Substitutions in an antibody Fv against a Streptomyces nucleic acid-binding protein

The starting design was an Fv docked against a mostly helical surface of a Streptomyces nucleic acid-binding protein. All structures and binding effects here were computed, not measured in a lab.

Target: MAATYDFPSDLLAGQEELRQVQGELSALLKRLPWSVEPLDGFSDDNGWRKIERPASPGWTADEQAEVEKLRQREHELAVFVSTHRYWAELTGADRMHARSRLKHTREETKESS

Starting Fv: VH: EVQLVQSGAEVKKPGASVKVSCKASGYTFTQFSIHWVRQAPGQGLEWMGRIYTAIDLTNYAQKFQGRVTMTRDTSISTAYMELSRLRSDDTAVYYCARTFFDYWGQGTLVTVSS VL: QSVLTQPPSVSEAPRQRVTISCSGSSSNIGSRSVHWYQQLPGKAPKLLIYYNDFRAAGVSDRFSGSKSGTSASLAISGLQSEDEADYYCAATDSSTLRWVFGGGTKLTVL

The two are predicted to dock like this:
Amino acid sequence: MAATYDFPSDLLAGQEELRQVQGELSALLKRLPWSVEPLDGFSDDNGWRKIERPASPGWTADEQAEVEKLRQREHELAVFVSTHRYWAELTGADRMHARSRLKHTREETKESS
Amino acid sequence: EVQLVQSGAEVKKPGASVKVSCKASGYTFTQFSIHWVRQAPGQGLEWMGRIYTAIDLTNYAQKFQGRVTMTRDTSISTAYMELSRLRSDDTAVYYCARTFFDYWGQGTLVTVSS
Amino acid sequence: QSVLTQPPSVSEAPRQRVTISCSGSSSNIGSRSVHWYQQLPGKAPKLLIYYNDFRAAGVSDRFSGSKSGTSASLAISGLQSEDEADYYCAATDSSTLRWVFGGGTKLTVL
Repeated sequence: MAATYDFPSDLLAGQEELRQVQGELSALLKRLPWSVEPLDGFSDDNGWRKIERPASPGWTADEQAEVEKLRQREHELAVFVSTHRYWAELTGADRMHARSRLKHTREETKESS
Repeated sequence: EVQLVQSGAEVKKPGASVKVSCKASGYTFTQFSIHWVRQAPGQGLEWMGRIYTAIDLTNYAQKFQGRVTMTRDTSISTAYMELSRLRSDDTAVYYCARTFFDYWGQGTLVTVSS
Repeated sequence: QSVLTQPPSVSEAPRQRVTISCSGSSSNIGSRSVHWYQQLPGKAPKLLIYYNDFRAAGVSDRFSGSKSGTSASLAISGLQSEDEADYYCAATDSSTLRWVFGGGTKLTVL
């Protein structure tokens, strides 16, 4: 690569930790019912259009607490990364490029051949 | 300087449990996860799981589900790995490591013999 | 068997170049960054290359990493006897959020 940045180890670890927490939160949300509140399902076939919604048991208190814990942690890590002292060592365009480079280290493309 | 210092070597009998500690220094312990990796003699590295030290959330390799428990004590910046129902093929060096394995502990030899 | 496949061993003469391959799948190397670790005999592993091609602090520019599709490579040029070690690739699996290591490659400098 043409430009390389010597990212501090705690900034790299923070970015990786953020990625991991975001993954956990995403995986949890995919496993949870589609609504936080319990809702009955319904099916309405009025001869013109069929409308369906599955029932949702809602989220348990433990599930809500786990989501809140992960969201709070995600926020803390995002703040840690975005306010890291390393960024003050860079100016304007270099700072923007370095931030983009750090963010994209986890999003490597697949099309190389 | 980031350091991860592990507890000393252990000898155990089959059926017992072992608990290895990993004390972190040189960074804010709750900022980053701790992983546990083991290496049987002459074998490769085997990821066992991780604990998110800030929120006490764990993710274990499927092979160790039900036998491994990872905990931490934030007041002394220490992570723990406990492996139960030991058998001879659990003989290995057990390592702790930070986040993406940027820093590793020195390793703890656990020998399981009858 | 390892989720990430590495050759069990490679060897090459001093001052030459060697590559170590790491083959995975779309759910790991295909979608996530690869990291490389060096383990000298009797020592803990040490981070060598992170996020595909960044060298860790203090690592010689003789070491380089690359990734293409679902495979990654570690290249070592100007081989020295001190490079004799086991080398491991690692990545997360995007579907399970678990880490996986390659089986390791023993490098012998002839």

Numbering is sequential along each chain. Antibody residues are marked HC (heavy chain) or LC (light chain), and unmarked ones are the target's. The HC loops lay along the helix from Asp10 to Glu24 and reached Arg73 and Phe80, while the LC met Phe7, Leu12, Glu16 and Arg101. Each mutant was built on and compared with the best design so far, the incumbent.

1. HC S33N and HC Y103T replaced a serine that hydrogen-bonded to Glu17 through backbone and side chain, and a tyrosine that grazed Ser9. With both, predicted binding came out far weaker than for the starting design. No reliable pose emerged. Asparagine may have fitted poorly against Glu17, but either substitution could have been responsible.

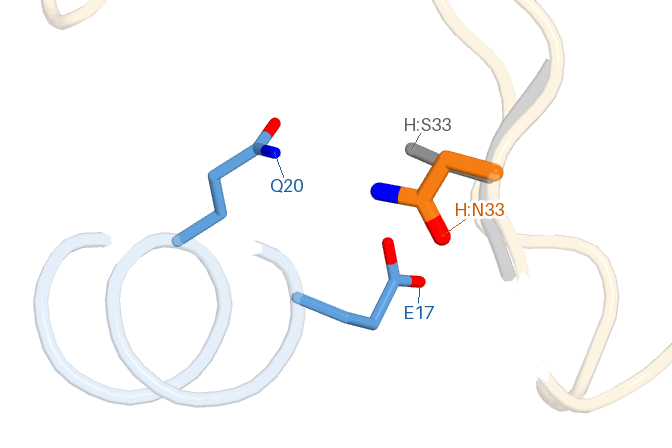
HC S33N overlaid on the earlier pose near Glu17 and Gln20, with the old side chain gray, the new one orange and target residues blue. Only one of the repeated predictions is pictured each time, with dashes for its possible hydrogen bonds; some don't hold up in repeat predictions, and the text doesn't count them.

2. LC I29R changed a CDR-L1 residue with no steady target contact. The modelled complex was likely far looser than the incumbent's. Its pose was uncertain, and the contacts offered no explanation.

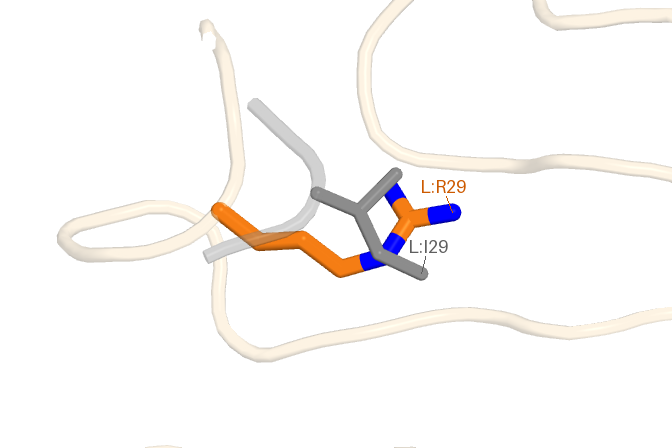
LC I29R overlaid on the earlier pose, with no target residue close enough to draw.

3. HC Y52F and HC T99V came together. The tyrosine had packed against Gln20, Val21 and Glu24 and hydrogen-bonded to Glu24, while the threonine touched Ala13 and Glu16. This mutant was predicted to bind more strongly and became the incumbent. Both new residues kept that packing and added Glu17, so closer nonpolar contact may have outweighed the lost hydrogen bond.

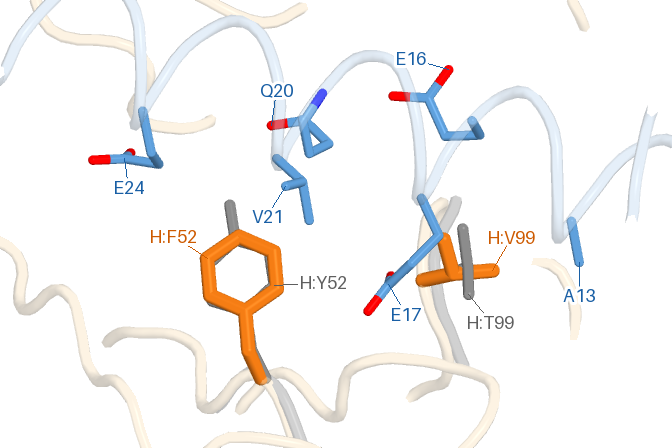
HC Y52F and HC T99V beside Ala13, Glu16, Glu17, Gln20, Val21 and Glu24.

4. HC F52Y restored the hydroxyl on the ring lying against Glu17, Gln20, Val21 and Glu24, and LC I29R again replaced the noncontacting isoleucine. The pair made a better predicted binder and was carried forward. The Glu24 hydrogen bond returned, HC Ser33 and LC Trp99 gained bonds to Gln20, and LC Arg29 made no steady contact. Only HC T99V separated this design from mutant 2, suggesting that the valine helped, at least in this background.

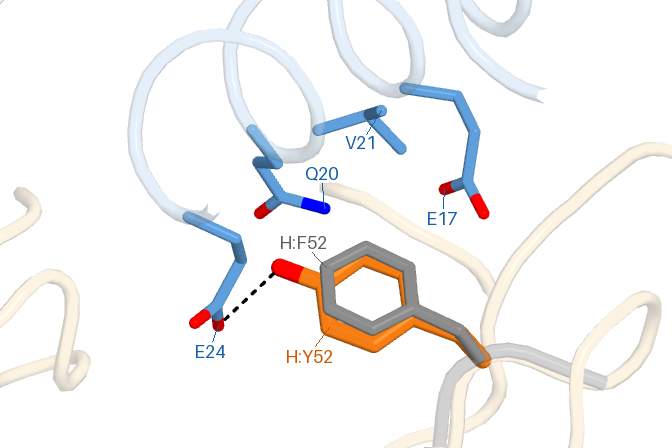
HC F52Y beside Glu17, Gln20, Val21 and Glu24.

5. HC S33Y and HC Y52T replaced the serine bonded to Glu17 and Gln20 and the ring spanning Glu17 to Glu24. Predicted recognition of the target was far poorer. No dependable pose was found. Crowding at HC position 33, lost packing at HC position 52, or both could have been the cause.

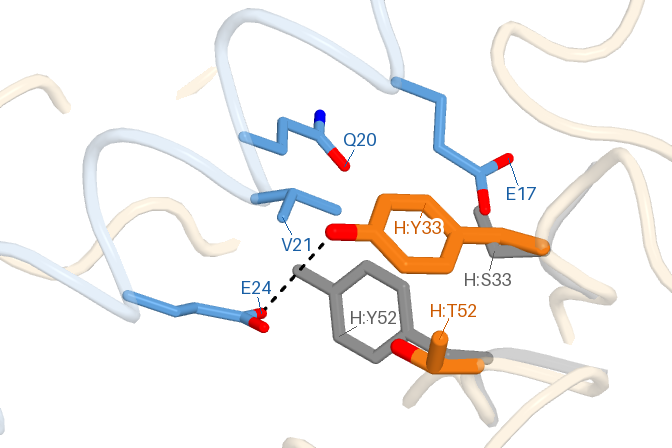
HC S33Y and HC Y52T with Glu17, Gln20, Val21 and Glu24.

6. HC H35F replaced a histidine that only brushed Gln20. Computed binding remained comparable, so the incumbent stayed. The phenylalanine made no steady contact. The bond from HC Ser33 to Gln20 and the salt bridge from HC Arg50 to Glu24 disappeared, suggesting neither was indispensable.

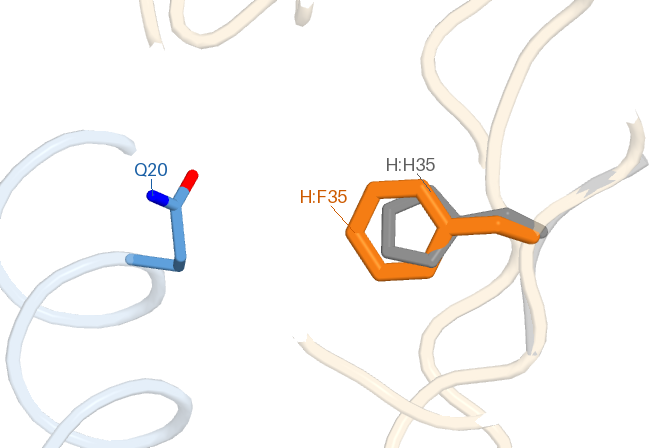
HC H35F near Gln20.

7. HC Q31P was paired with LC F54Y. The glutamine had packed on Phe80 and bonded to Arg73 through its backbone, and the phenylalanine had lain against Phe7 and Arg101. Predicted binding came out far weaker. The proline hardly reached Arg73, HC Thr30 lost its backbone bond there too, and LC Tyr54 kept only Phe7. Proline's rigidity may have distorted CDR-H1, though its effect was not isolated.

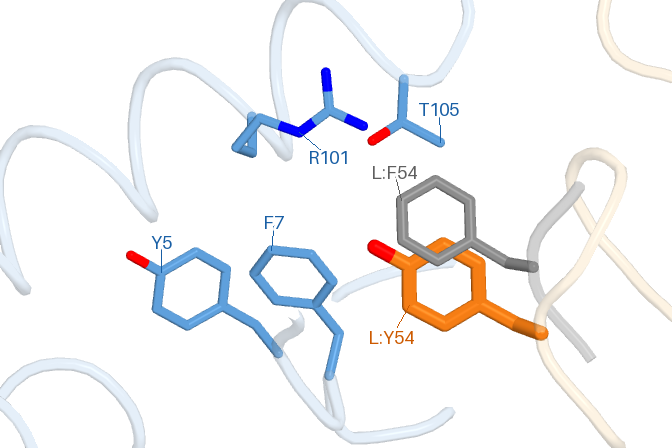
LC F54Y among Tyr5, Phe7, Arg101 and Thr105.

8. LC S33I replaced a serine hydrogen-bonded to the backbone of Thr105. The modelled complex was likely about as tight as the incumbent's, and the substitution was not kept. Isoleucine packed against Arg106 instead, apparently an even trade at the edge of the site.

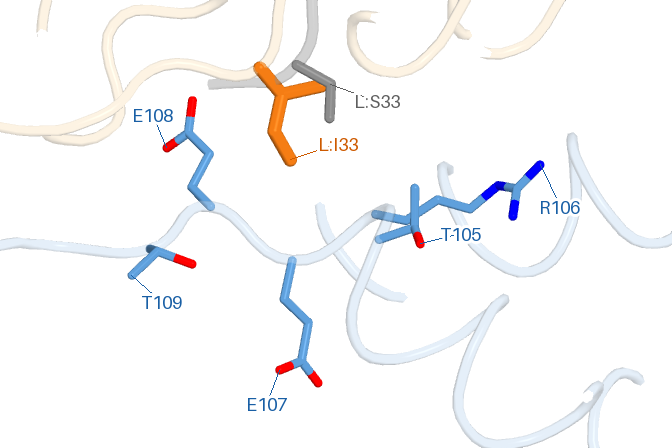
LC S33I beside the stretch from Thr105 to Thr109.

9. HC F100L changed the CDR-H3 ring resting on Leu12, Ala13 and Glu16. This mutant was predicted to bind more strongly and became the incumbent. Leucine kept Leu12 and Glu16, LC Trp99 gained packing on Glu16, and HC Arg50 lost its hydrogen bond to Gln20. The smaller hydrophobic side chain perhaps let the neighboring loops settle against the helix.

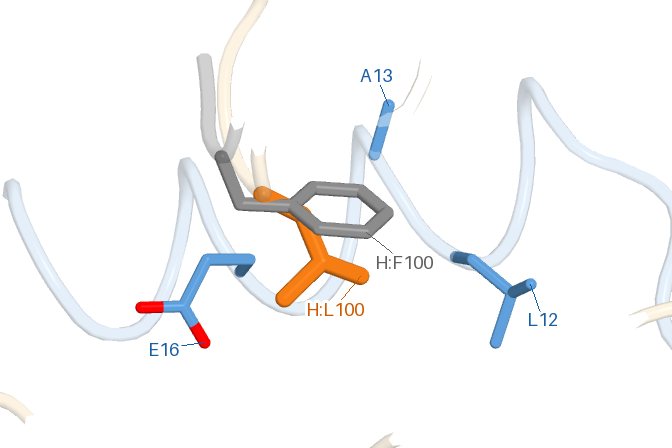
HC F100L with Leu12, Ala13 and Glu16.

10. HC Y52P replaced the tyrosine covering Glu17, Gln20, Val21 and Glu24. It made a far poorer predicted binder than the incumbent. Proline only skimmed Glu17. HC Asn59 lost its bond to Glu24, and HC Ser33 and LC Trp99 lost theirs to Gln20, although HC Arg50 regained one. The ring probably supported this network as well as supplying packing.

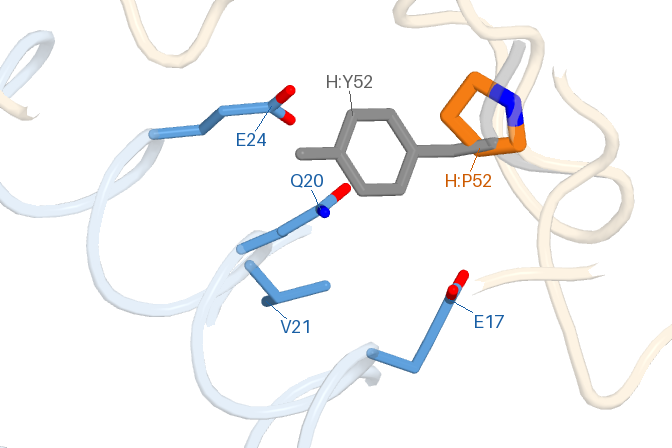
HC Y52P facing Glu17, Gln20, Val21 and Glu24.

11. LC F54R replaced the ring packed against Arg101. Predicted recognition was poorer. The arginine hydrogen-bonded to the backbone of Arg101 and His104, but put its positive charge near that of Arg101. Repulsion and lost packing probably outweighed the new bonds.

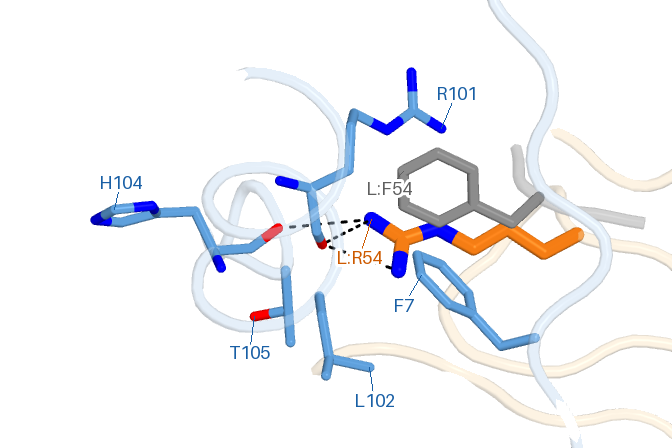
LC F54R near Phe7, Arg101, His104 and Thr105.

12. HC L100R and LC L97P replaced two leucines, the first touching Leu12 and Glu16, the second Gly23 and Glu24. Computed binding deteriorated sharply. The pose could not be established. A charge beside Leu12 or a proline in CDR-L3 could each have been disruptive.

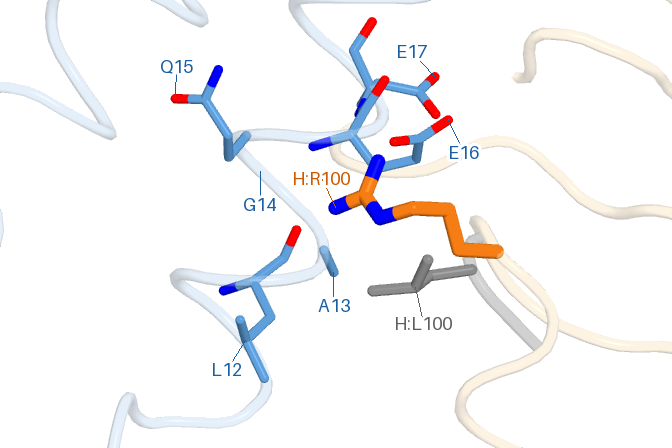
HC L100R overlaid on the earlier pose beside Leu12 through Glu17.

13. HC Q31N shortened the residue that packed on Phe80 and bonded to Arg73 through its backbone. Predicted binding came out about equal to that of the incumbent, which stayed. Asparagine kept the backbone bond but lost Phe80, so that packing seemed to add little.

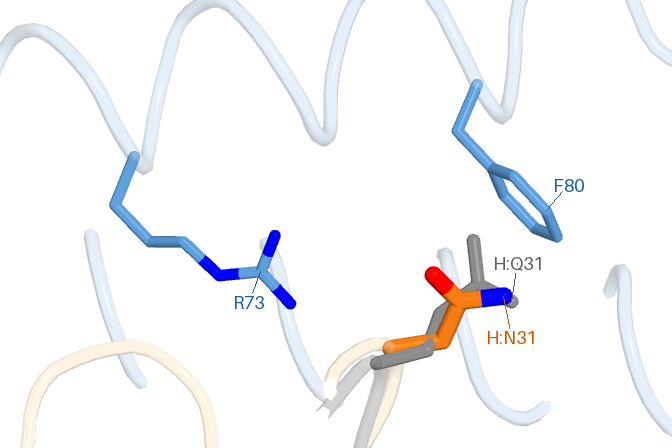
HC Q31N with Arg73 and Phe80.

14. HC Q31L and HC Y52F changed the glutamine at Arg73 and Phe80 and the tyrosine bonded to Glu24. The modelled complex was likely no different in tightness, and neither substitution was kept. Leucine preserved both contacts, and phenylalanine kept the ring's packing without the hydrogen bond. The hydroxyl therefore looked optional.

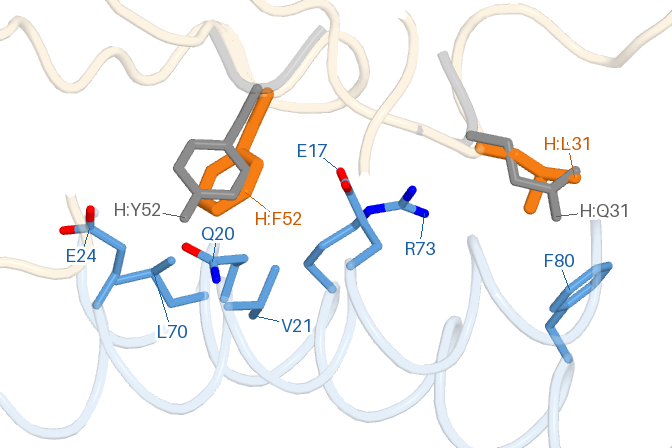
HC Y52F and HC Q31L with Glu17, Gln20, Val21, Glu24, Arg73 and Phe80.

15. HC I55L replaced an isoleucine lying against Lys69, Leu70 and Arg73. This mutant was predicted to bind about as strongly as the incumbent and was not adopted. Leucine touched only Arg73, suggesting that the other contacts contributed little.

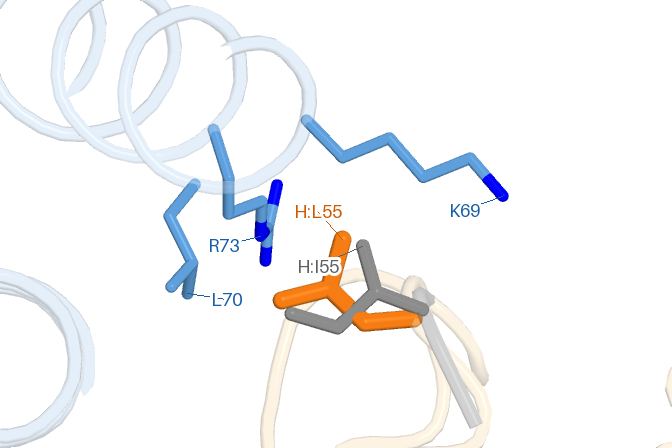
HC I55L with Lys69, Leu70 and Arg73.

The best design overall was mutant 9, carrying HC T99V, HC F100L and LC I29R. It had a confidently modelled interface and was predicted to bind far better than the start.

Final Fv: VH: EVQLVQSGAEVKKPGASVKVSCKASGYTFTQFSIHWVRQAPGQGLEWMGRIYTAIDLTNYAQKFQGRVTMTRDTSISTAYMELSRLRSDDTAVYYCARVLFDYWGQGTLVTVSS VL: QSVLTQPPSVSEAPRQRVTISCSGSSSNRGSRSVHWYQQLPGKAPKLLIYYNDFRAAGVSDRFSGSKSGTSASLAISGLQSEDEADYYCAATDSSTLRWVFGGGTKLTVL

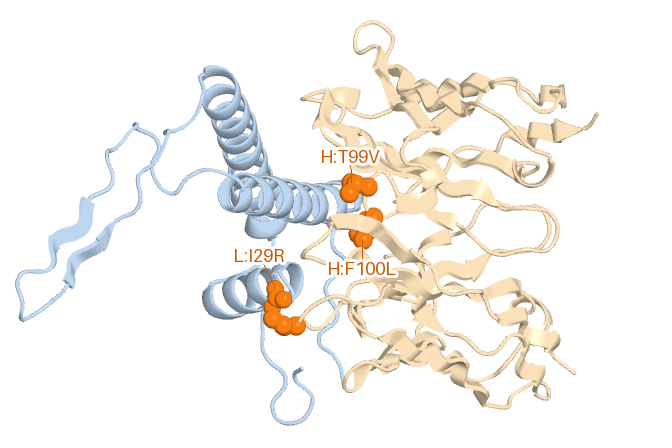
The final complex, with the target pale blue, the binder pale orange and side chains differing from the start as orange spheres.

The predictions favored close packing along the helix from Leu12 to Glu24. That meant valine at HC 99 and leucine at HC 100 against Leu12, Ala13 and Glu16, and an aromatic ring, tyrosine or phenylalanine, at HC 52 over Gln20 and Val21. They also supported keeping HC Ser33 at Glu17, the CDR-H1 backbone bonds to Arg73, and LC Phe54 against Arg101. HC 31, 35 and 55 and LC 33 tolerated some change without predicted gain, and the value of LC Arg29 remained unclear. The clearest things to avoid were proline at HC 52 and positive charge at LC 54. Larger residues at HC 33, arginine at HC 100 and proline at HC 31 or LC 97 were also suspect, though each was tried only alongside another substitution.